# Side-chain swaps in a minibinder against EspC

The target is the excreted virulence factor EspC from Actinomycetes.

Target sequence: MPKADTDWMRRRADDIDAVARQVKKQLGVADEAETALRSGAAGWSFLGGLGQLEDRWEDLNKVLRDELEEAAENIRFNASEYDGNENVLTELWHDLGARG

Starting binder sequence: MSEEEREIERLVDALERNLEEVAEERRRGGAGEAEAFRRLLATAERIARRFGLDPETAEALALYLRFFAGDPVAAREFIRLLRDEFRERVRRR

Backbone model:
Amino acid sequence: MPKADTDWMRRRADDIDAVARQVKKQLGVADEAETALRSGAAGWSFLGGLGQLEDRWEDLNKVLRDELEEAAENIRFNASEYDGNENVLTELWHDLGARG
Amino acid sequence: MSEEEREIERLVDALERNLEEVAEERRRGGAGEAEAFRRLLATAERIARRFGLDPETAEALALYLRFFAGDPVAAREFIRLLRDEFRERVRRR
């Protein structure tokens, strides 16, 4: 695979990491909103249901973030494998041509 | 059904619809999400005024609802909790 193709792969991995960071940031915003809501509506009964809703969303977003980070690492690993294989094939080609 | 009860039902229905509009704009790439959120916030503010909650609490409610925009199961449950709460408070007045 040409170097330009592996550079493209690495840029897509960076894009994926940016999405994972955004998921983490959204969890922080939700935590702040929940805190403000529990203060401003203290004594309201719906607050008793919020813990299960937030736990559900935190679990789902953690799984998504972890899967995105793993995908980015796998893409980078595959790009590195292509770079290494290209170097081996290039060295073999030069060796064969020199005997030639 | 009292006029106040009808108005609360309309406001909660609007809140649910505003939340779905946020979700739809997010699926479309987010260009209209800020406008959709402003409508959700306005509805939350109308509800908060009826129950004596301050504007900061209305904003917190809208932000927390927006967090669930991508999860229809959680959004429906949260709207149900709010609707039940508002109905009970109207009946006690």
């Amino acid at each position: 695979m040409p170097k330009a193709d592996t550079d493209w792969m690495r840029r897509r991995a960076d894009d994926i990491d940016a999405v994972a960071r955004q998921v983490k940031k959204q969890l922080g915003v939700a935590d702040e909103a929940e805190t403000a809501l529990r203060s401003g509506a203290a004594g309201w009964s719906f607050l008793g249901g919020l813990g299960q809703l937030e736990d559900r969303w935190e679990d789902l977003n953690k799984v998504l973030r972890d899967e995105l980070e793993e995908a980015a690492e796998n893409i980078r690993f595959n790009a590195s494998e292509y770079d290494g294989n290209e170097n081996v094939l290039t060295e073999l080609w030069h060796d064969l041509g020199a005997r030639g | 059904m009292s006029e106040e009860e009808r108005e609360i039902e309309r406001l909660v229905d609007a809140l649910e619809r505003n939340l779905e509009e946020v979700a739809e704009e997010r699926r479309r790439g987010g260009a209209g999400e800020a406008e959709a959120f402003r409508r959700l916030l306005a509805t939350a503010e109308r509800i908060a005024r009826r129950f004596g909650l301050d504007p900061e609490t209305a904003e917190a409610l809208a932000l927390y609802l927006r967090f669930f925009a991508g999860d229809p199961v959680a959004a429906r449950e949260f709207i149900r909790l709010l609707r039940d709460e508002f109905r009970e408070r109207v009946r006690r007045r």

All structures and binding effects described here are computed, not measured.

## Trial 1: R to K at position 66, F to N at position 67

Binder R66 grazes target V29, and binder F67 rests on target L27, A30 and W57. What do these helix 3 swaps do?

They are predicted to leave binding about the same, so the starting design remains the baseline. K66 makes no steady contact, while N67 keeps target A30 and W57, suggesting that reaching target L27 is unnecessary.

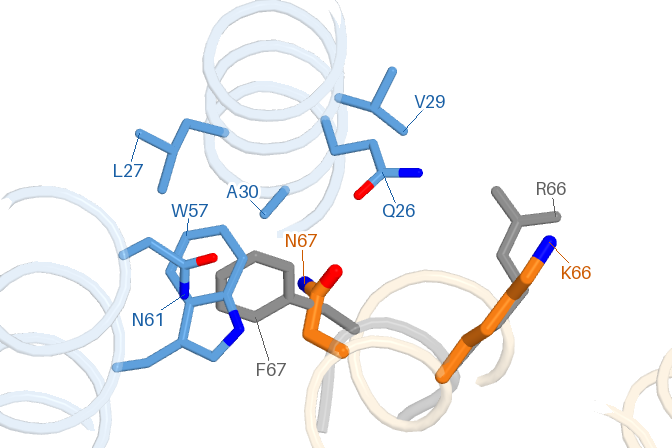
The swaps R to K at position 66 and F to N at position 67 appear with target L27, V29, A30 and W57 (old side chains gray, new orange, target blue). The close-ups each come from a single predicted structure, whose polar contacts are dashed; only those that persist from model to model count as bonds in the text.

## Trial 2: F to L at position 67, L to M at position 81

What if leucine replaces the binder ring on target L27, A30 and W57, while helix 4's L81, against target G49, becomes methionine?

The pair is predicted to boost binding and becomes the baseline. L67 keeps target A30 and W57, and its backbone hydrogen-bonds to the latter. M81 spans target F46, G49 and L53. Either the new bond or flexible methionine's wider hydrophobic reach could account for the gain.

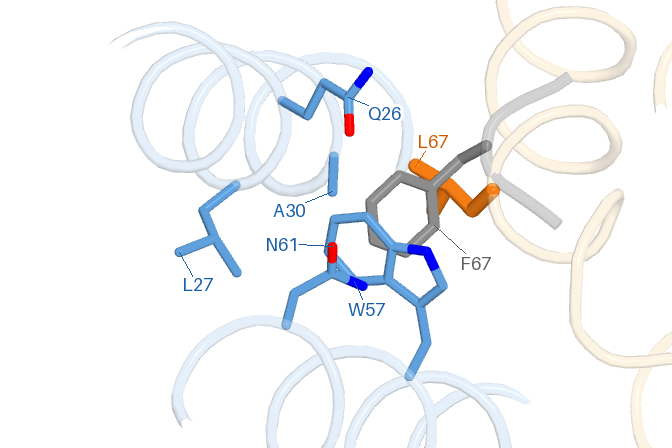
F to L at position 67 is shown with target L27, A30 and W57.

## Trial 3: Y to V at position 64, E to F at position 85

Binder Y64 touches target A33, E34, L37, L50 and E54, hydrogen-bonding to L50's backbone. Binder E85 lies along target W44, S45 and F46, hydrogen-bonding to S45 and to the backbone of S45 and F46. How do nonpolar replacements fare?

They are predicted to diminish binding greatly, and the baseline stays. V64 retains target A33, L37 and L50, and F85 retains target W44 and F46. Neither side chain can supply the lost hydrogen bonds, a likely cost.

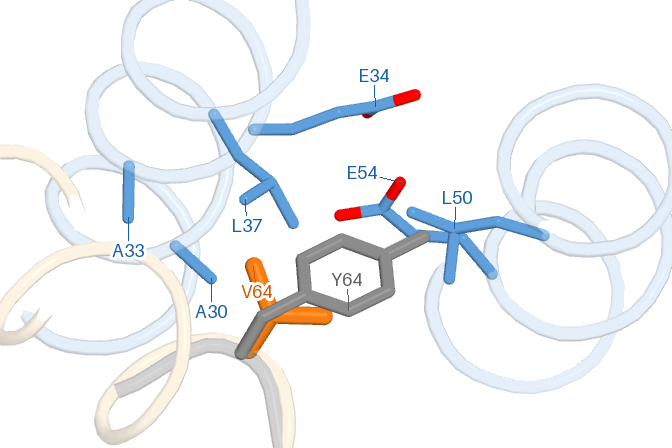
Y to V at position 64 is shown with target A33, E34, L37, L50 and E54.

## Trial 4: L to T at position 61, R to P at position 89

What follows from changing binder L61, which meets target L37, and binder R89, which leans on target W44?

The swaps are predicted to diminish binding sharply and are dropped. No reliable bound arrangement emerges, so new contacts are unknown. Proline may disrupt helix 4, and threonine offers less hydrophobic surface than leucine.

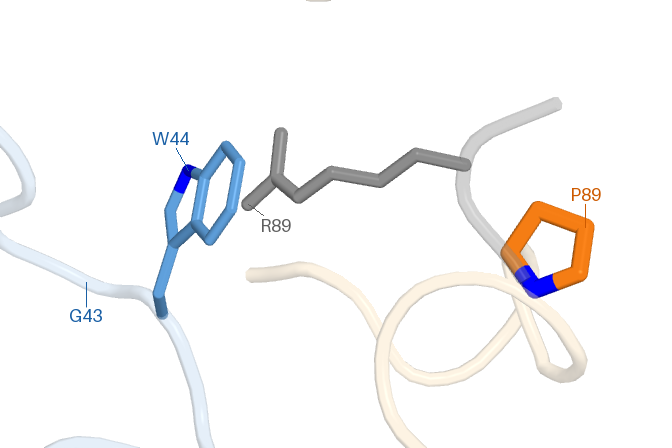
R to P at position 89 appears with target G43 and W44.

## Trial 5: D to W at position 71, R to A at position 89

Binder loop residue D71 forms a salt bridge with target R56, and binder R89 lies against target W44. What does removing both charges do?

It is predicted to diminish binding severely, so the baseline holds. The binder cannot be placed with confidence. Tryptophan cannot form the salt bridge, and alanine may be too short to cover target W44.

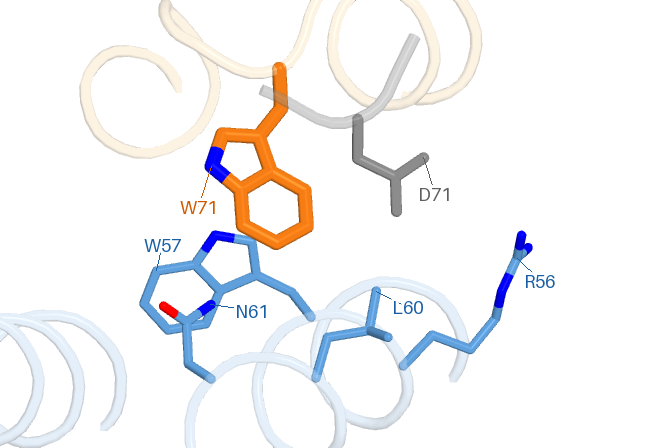
Target R56 and W57 accompany D to W at position 71.

## Trial 6: E to L at position 77, F to M at position 86

In binder helix 4, E77 touches target L53 and F86 touches target W44. How do leucine and methionine compare?

Together they are predicted to diminish binding greatly, and neither is kept. The modelled complex is too uncertain to show why, though losing an aromatic partner for target W44 is one possibility.

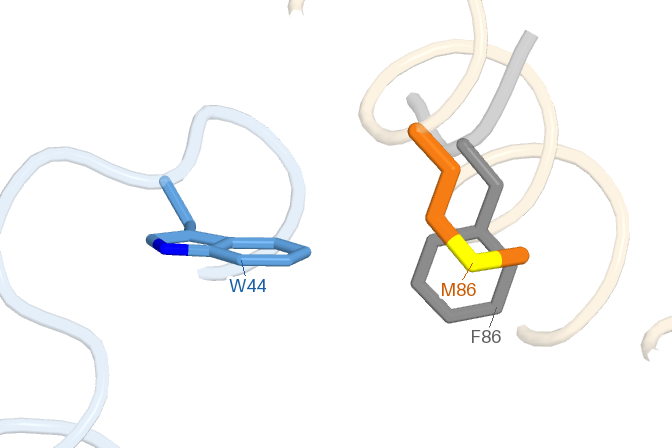
F to M at position 86 is drawn with target W44.

## Trial 7: L to F at position 53, R to I at position 89

The binder's loop residue L53 and its R89 both contact target W44. What happens with phenylalanine and isoleucine there?

This pair is predicted to diminish binding steeply, leaving the baseline in place. No trustworthy pose is found. Both newcomers are hydrophobic, so shape may matter more than greasiness around this tryptophan.

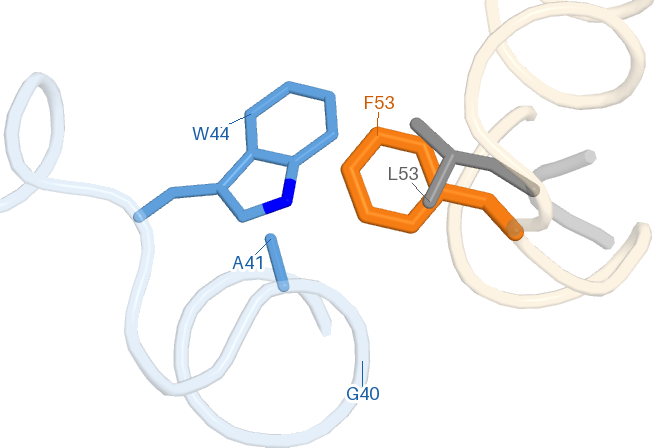
L to F at binder position 53 appears with target G40, A41 and W44.

## Trial 8: L to M at position 61, M to I at position 81

Binder L61 meets target L37, and binder M81 covers target F46, G49 and L53. What comes of exchanging these for other hydrophobic residues?

The exchange is predicted to diminish binding and is not carried forward. M61 only grazes target L37, I81 misses target L53, and binder F78 loses target F46. Looser packing is the likely cause, though either swap could be responsible.

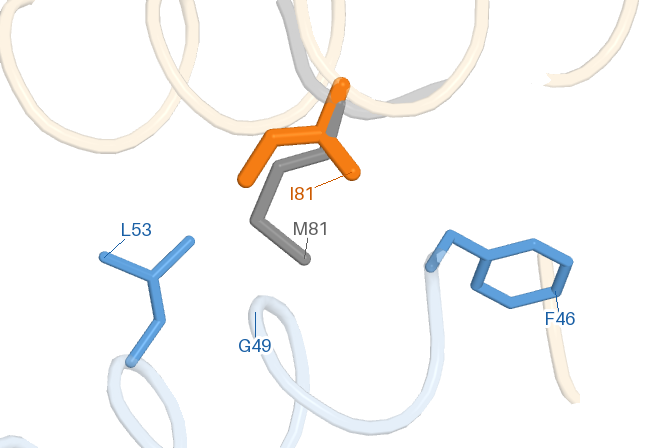
M to I at position 81 is shown with target F46, G49 and L53.

## Trial 9: L to K at position 61, R to F at position 89

What if binder L61, on target L37, gains a charge while binder R89, on target W44, becomes aromatic?

The baseline stays, as the swaps are predicted to diminish binding greatly. There is no dependable pose to inspect, but burying lysine's charge against a leucine would probably be costly.

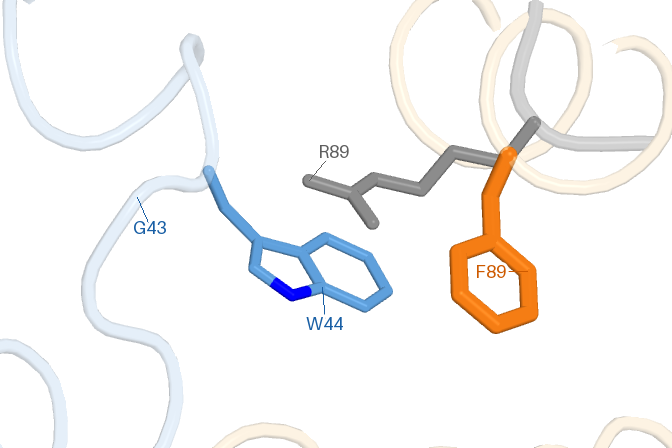
R to F at position 89, laid onto the baseline's pose, appears with target G43 and W44.

## Trial 10: L to D at position 53, R to Y at position 89

How do aspartate and tyrosine serve in place of binder L53 and R89, both neighbors of target W44?

They are predicted to diminish binding severely and are discarded. The binder's placement is unresolved. Aspartate may be a poor cover for a largely nonpolar ring, and tyrosine may lack arginine's flexibility.

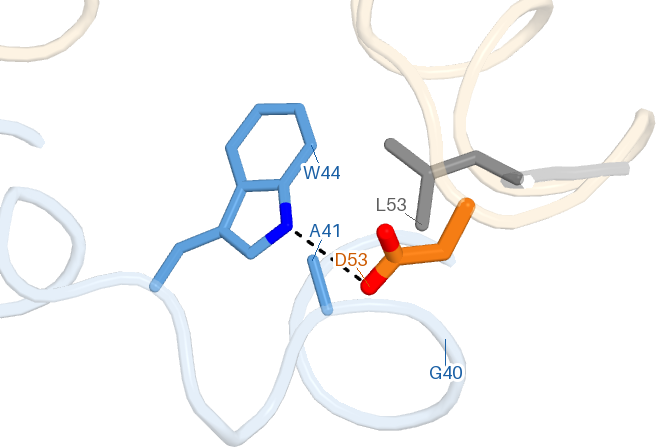
Target G40, A41 and W44 accompany L to D at binder position 53.

## Trial 11: L to T at position 67, E to I at position 85

Binder L67 sits on target A30 and W57, and binder E85 touches target W44 and hydrogen-bonds to target S45 and F46. What do two beta-branched replacements do?

They are predicted to diminish binding sharply, and the baseline is unchanged. No convincing complex forms in the model. Isoleucine's side chain cannot hydrogen-bond, and branching near the backbone may strain either helix.

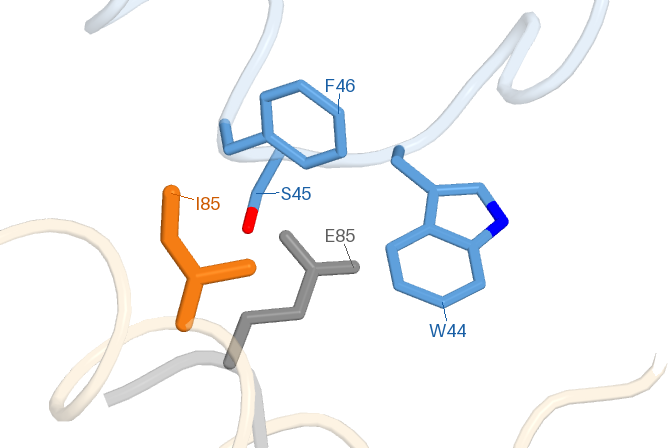
E to I at position 85 is drawn with target W44, S45 and F46.

## Trial 12: R to L at position 80, E to S at position 85

Binder R80 has no steady target contact, whereas binder E85 engages target W44, S45 and F46. How do leucine and serine perform?

This combination is predicted to boost binding and becomes the baseline. S85 preserves the hydrogen bonds to target S45 and F46, while L80 makes no steady contact. Binder E88 gains a hydrogen bond to target S45, and binder E77 a salt bridge to target R56. Small, polar serine may let helix 4 settle better, though L80 could contribute indirectly.

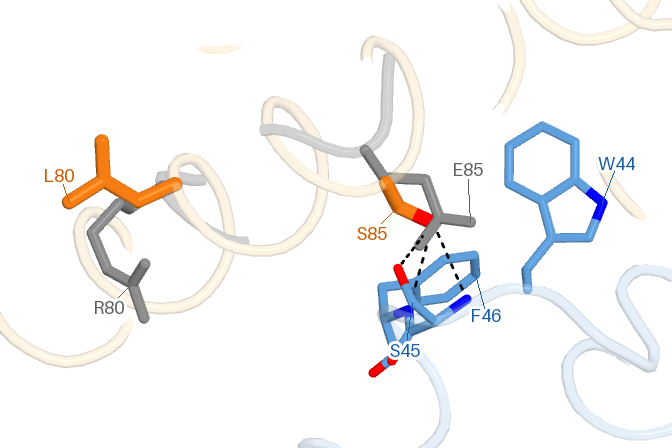
R to L at position 80 and E to S at position 85 appear with target W44, S45 and F46.

## Trial 13: Y to E at position 64, A to S at position 74

Binder Y64 spans target A33, E34, L37, L50 and E54, and binder A74 brushes target L53 and R56. What do glutamate and serine bring?

A new baseline results, since they are predicted to boost binding. E64 keeps target A33, E34 and L37, and the hydrogen bond moves from the backbone of target L50 to that of E34. S74 remains marginal. Binder L63 gains target A33 and binder S85 gains target W44, while binder M81 loses target L53 and S85 its bond to target S45's backbone. The contacts do not fully explain the gain, especially as E64 lies near the like-charged target E54.

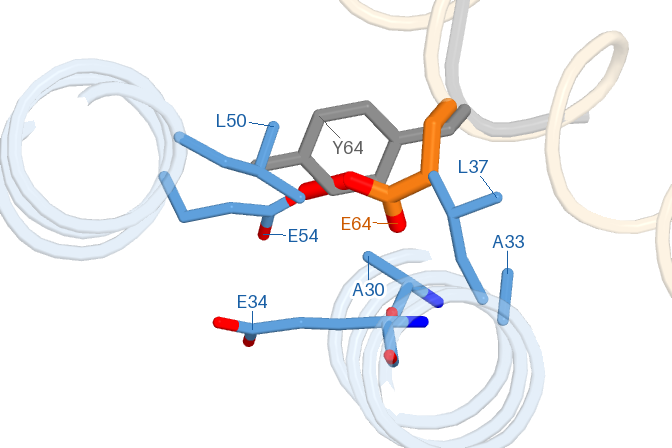
Y to E at position 64 is shown with target A33, E34, L37, L50 and E54.

## Trial 14: E to I at position 77, E to D at position 88

What happens on replacing binder E77, which touches target L53, and binder E88, which hydrogen-bonds to target S45?

The swaps are predicted to diminish binding and are left behind. I77 still meets target L53, but D88 makes no steady contact, perhaps because aspartate is one carbon shorter. Binder S85 also loses target W44. Binder M81 and S85 recover the contacts lost in trial 13, apparently without compensating.

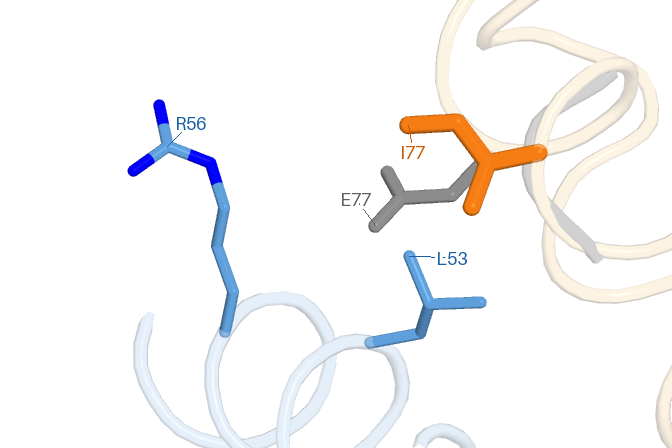
E to I at position 77 appears with target L53 and R56.

## Trial 15: F to Y at position 51, S to N at position 74

Binder F51, in helix 2, rests on target W44, and binder S74 skims target L53 and R56. What do slightly larger side chains do?

Predicted binding holds roughly steady, as does the baseline. Y51 keeps target W44, while N74 contacts target L53 and hydrogen-bonds to target R56. That bond may merely replace one with water.

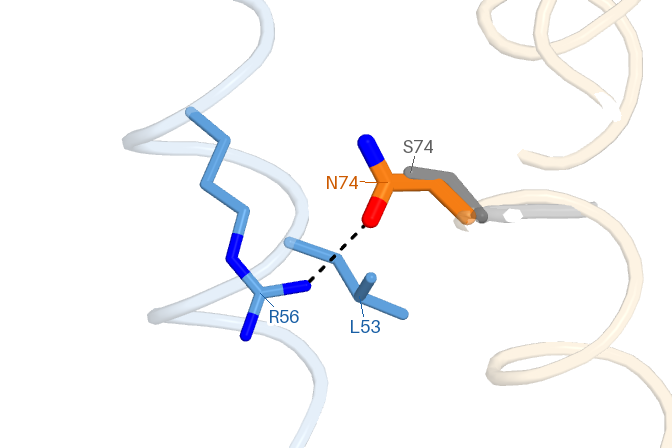
Target L53 and R56 accompany S to N at position 74.

## Trial 16: F to Y at position 51, E to H at position 64

Binder F51 touches target W44, and binder E64 lies on target A33, E34 and L37, near target E54. How does tyrosine fare when paired with histidine?

The pairing is predicted to diminish binding greatly and is rejected. H64 adds a hydrogen bond to target E54 and Y51 keeps its contact, but binder L61 loses target L37. Since Y51 is tolerated in trial 15, histidine is the likelier cause, perhaps by disturbing nearby packing.

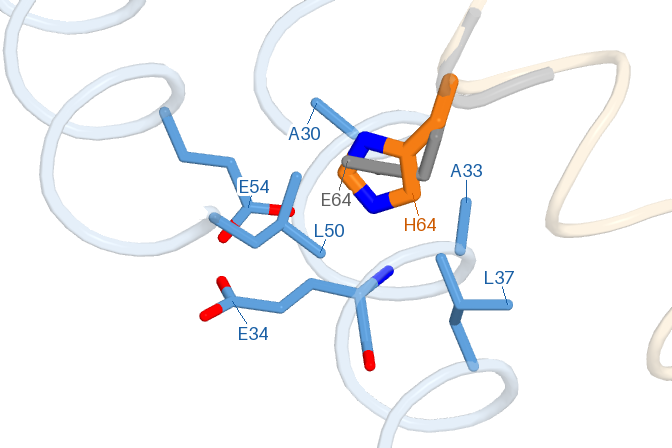
E to H at position 64 is drawn with target A33, E34, L37 and E54.

## Trial 17: L to F at position 67, E to T at position 77

What if binder L67, on target A30 and W57, returns to phenylalanine while binder E77, on target L53, becomes threonine?

Little changes in predicted binding, so the baseline remains. F67 adds target L27, E54 and E58 and keeps the backbone hydrogen bond to target W57. T77 retains target L53, and binder D71 forms a salt bridge with target R56. The contacts do not explain why this broader interface brings no gain.

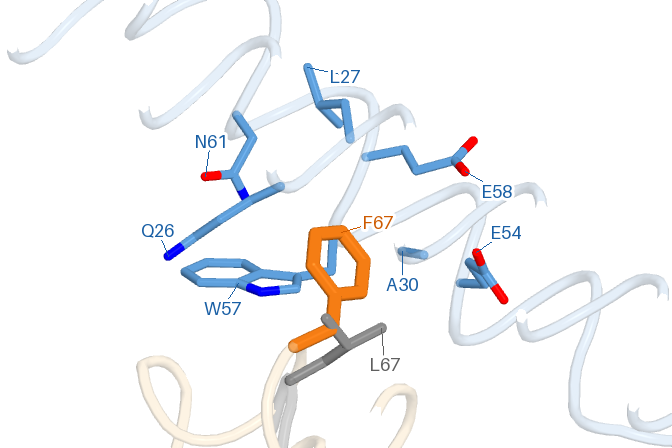
L to F at position 67 is shown with target L27, A30, E54, W57 and E58.

## Trial 18: M to Y at position 81, L to E at position 82

Binder M81 covers target F46 and G49, and binder L82 also meets target F46. What is the effect of a ring and an acid here?

They are predicted to diminish binding severely and are not kept. No pose is reliable. Tyrosine may be too bulky for the close approach to target G49, and glutamate would put a charge against target F46.

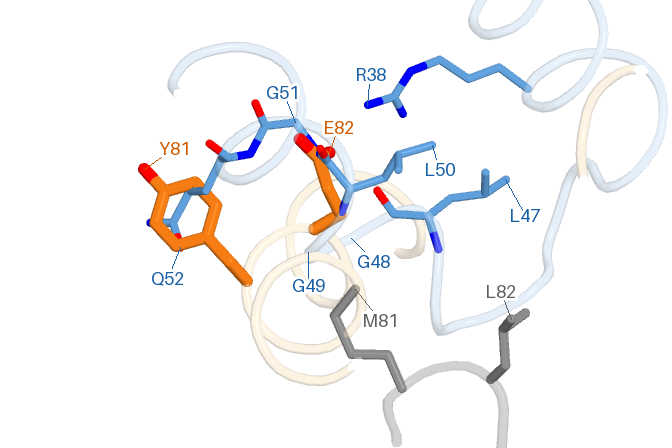
M to Y at position 81 and L to E at position 82, laid onto the baseline's pose, appear with target G48, G49 and L50.

## The resulting design and what EspC wants from a binder

The best design is the baseline from trial 13. It carries the swaps of trials 2, 12 and 13, which together are predicted to boost binding greatly over the start.

Final binder sequence: MSEEEREIERLVDALERNLEEVAEERRRGGAGEAEAFRRLLATAERIARRFGLDPETAEALALELRLFAGDPVSAREFILMLRDSFRERVRRR

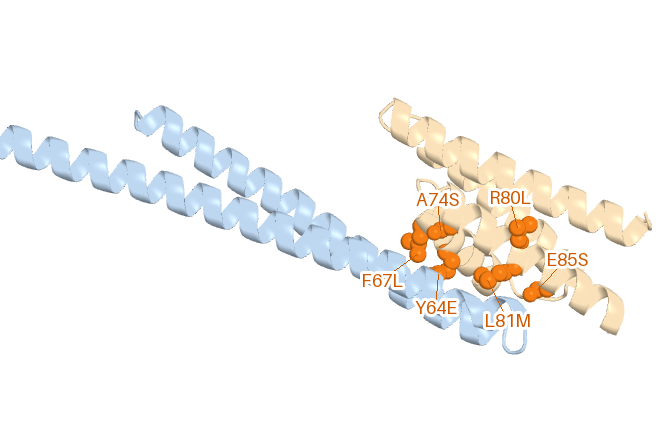
The whole final complex shows the target in pale blue, the binder in pale orange and the changed side chains as orange spheres.

The predictions favor a mostly hydrophobic binder face. Binder A60, L61 and L63 cover the target's A33 to L37 stretch, L67 and F68 meet target W57, and F78, M81 and L82 gather around target F46. Position 67 accepts leucine or phenylalanine, and even asparagine, whereas every variant altering L61 fares worse. Target W44 is best surrounded by the binder's aromatic F51 and F86, aliphatic L53 and long-chained R89.

Among polar binder residues, the predictions favor serine at 85 for hydrogen bonds to target S45 and F46, glutamate at 88 to reach target S45, and glutamate at 64 for the backbone of target E34. They disfavor replacing binder R89, placing charges at binder positions 53, 61 or 82, making position 85 nonpolar, or putting histidine at 64. Because all swaps come in pairs, these single-position preferences are inferences, and extra contacts alone do not ensure stronger predicted binding.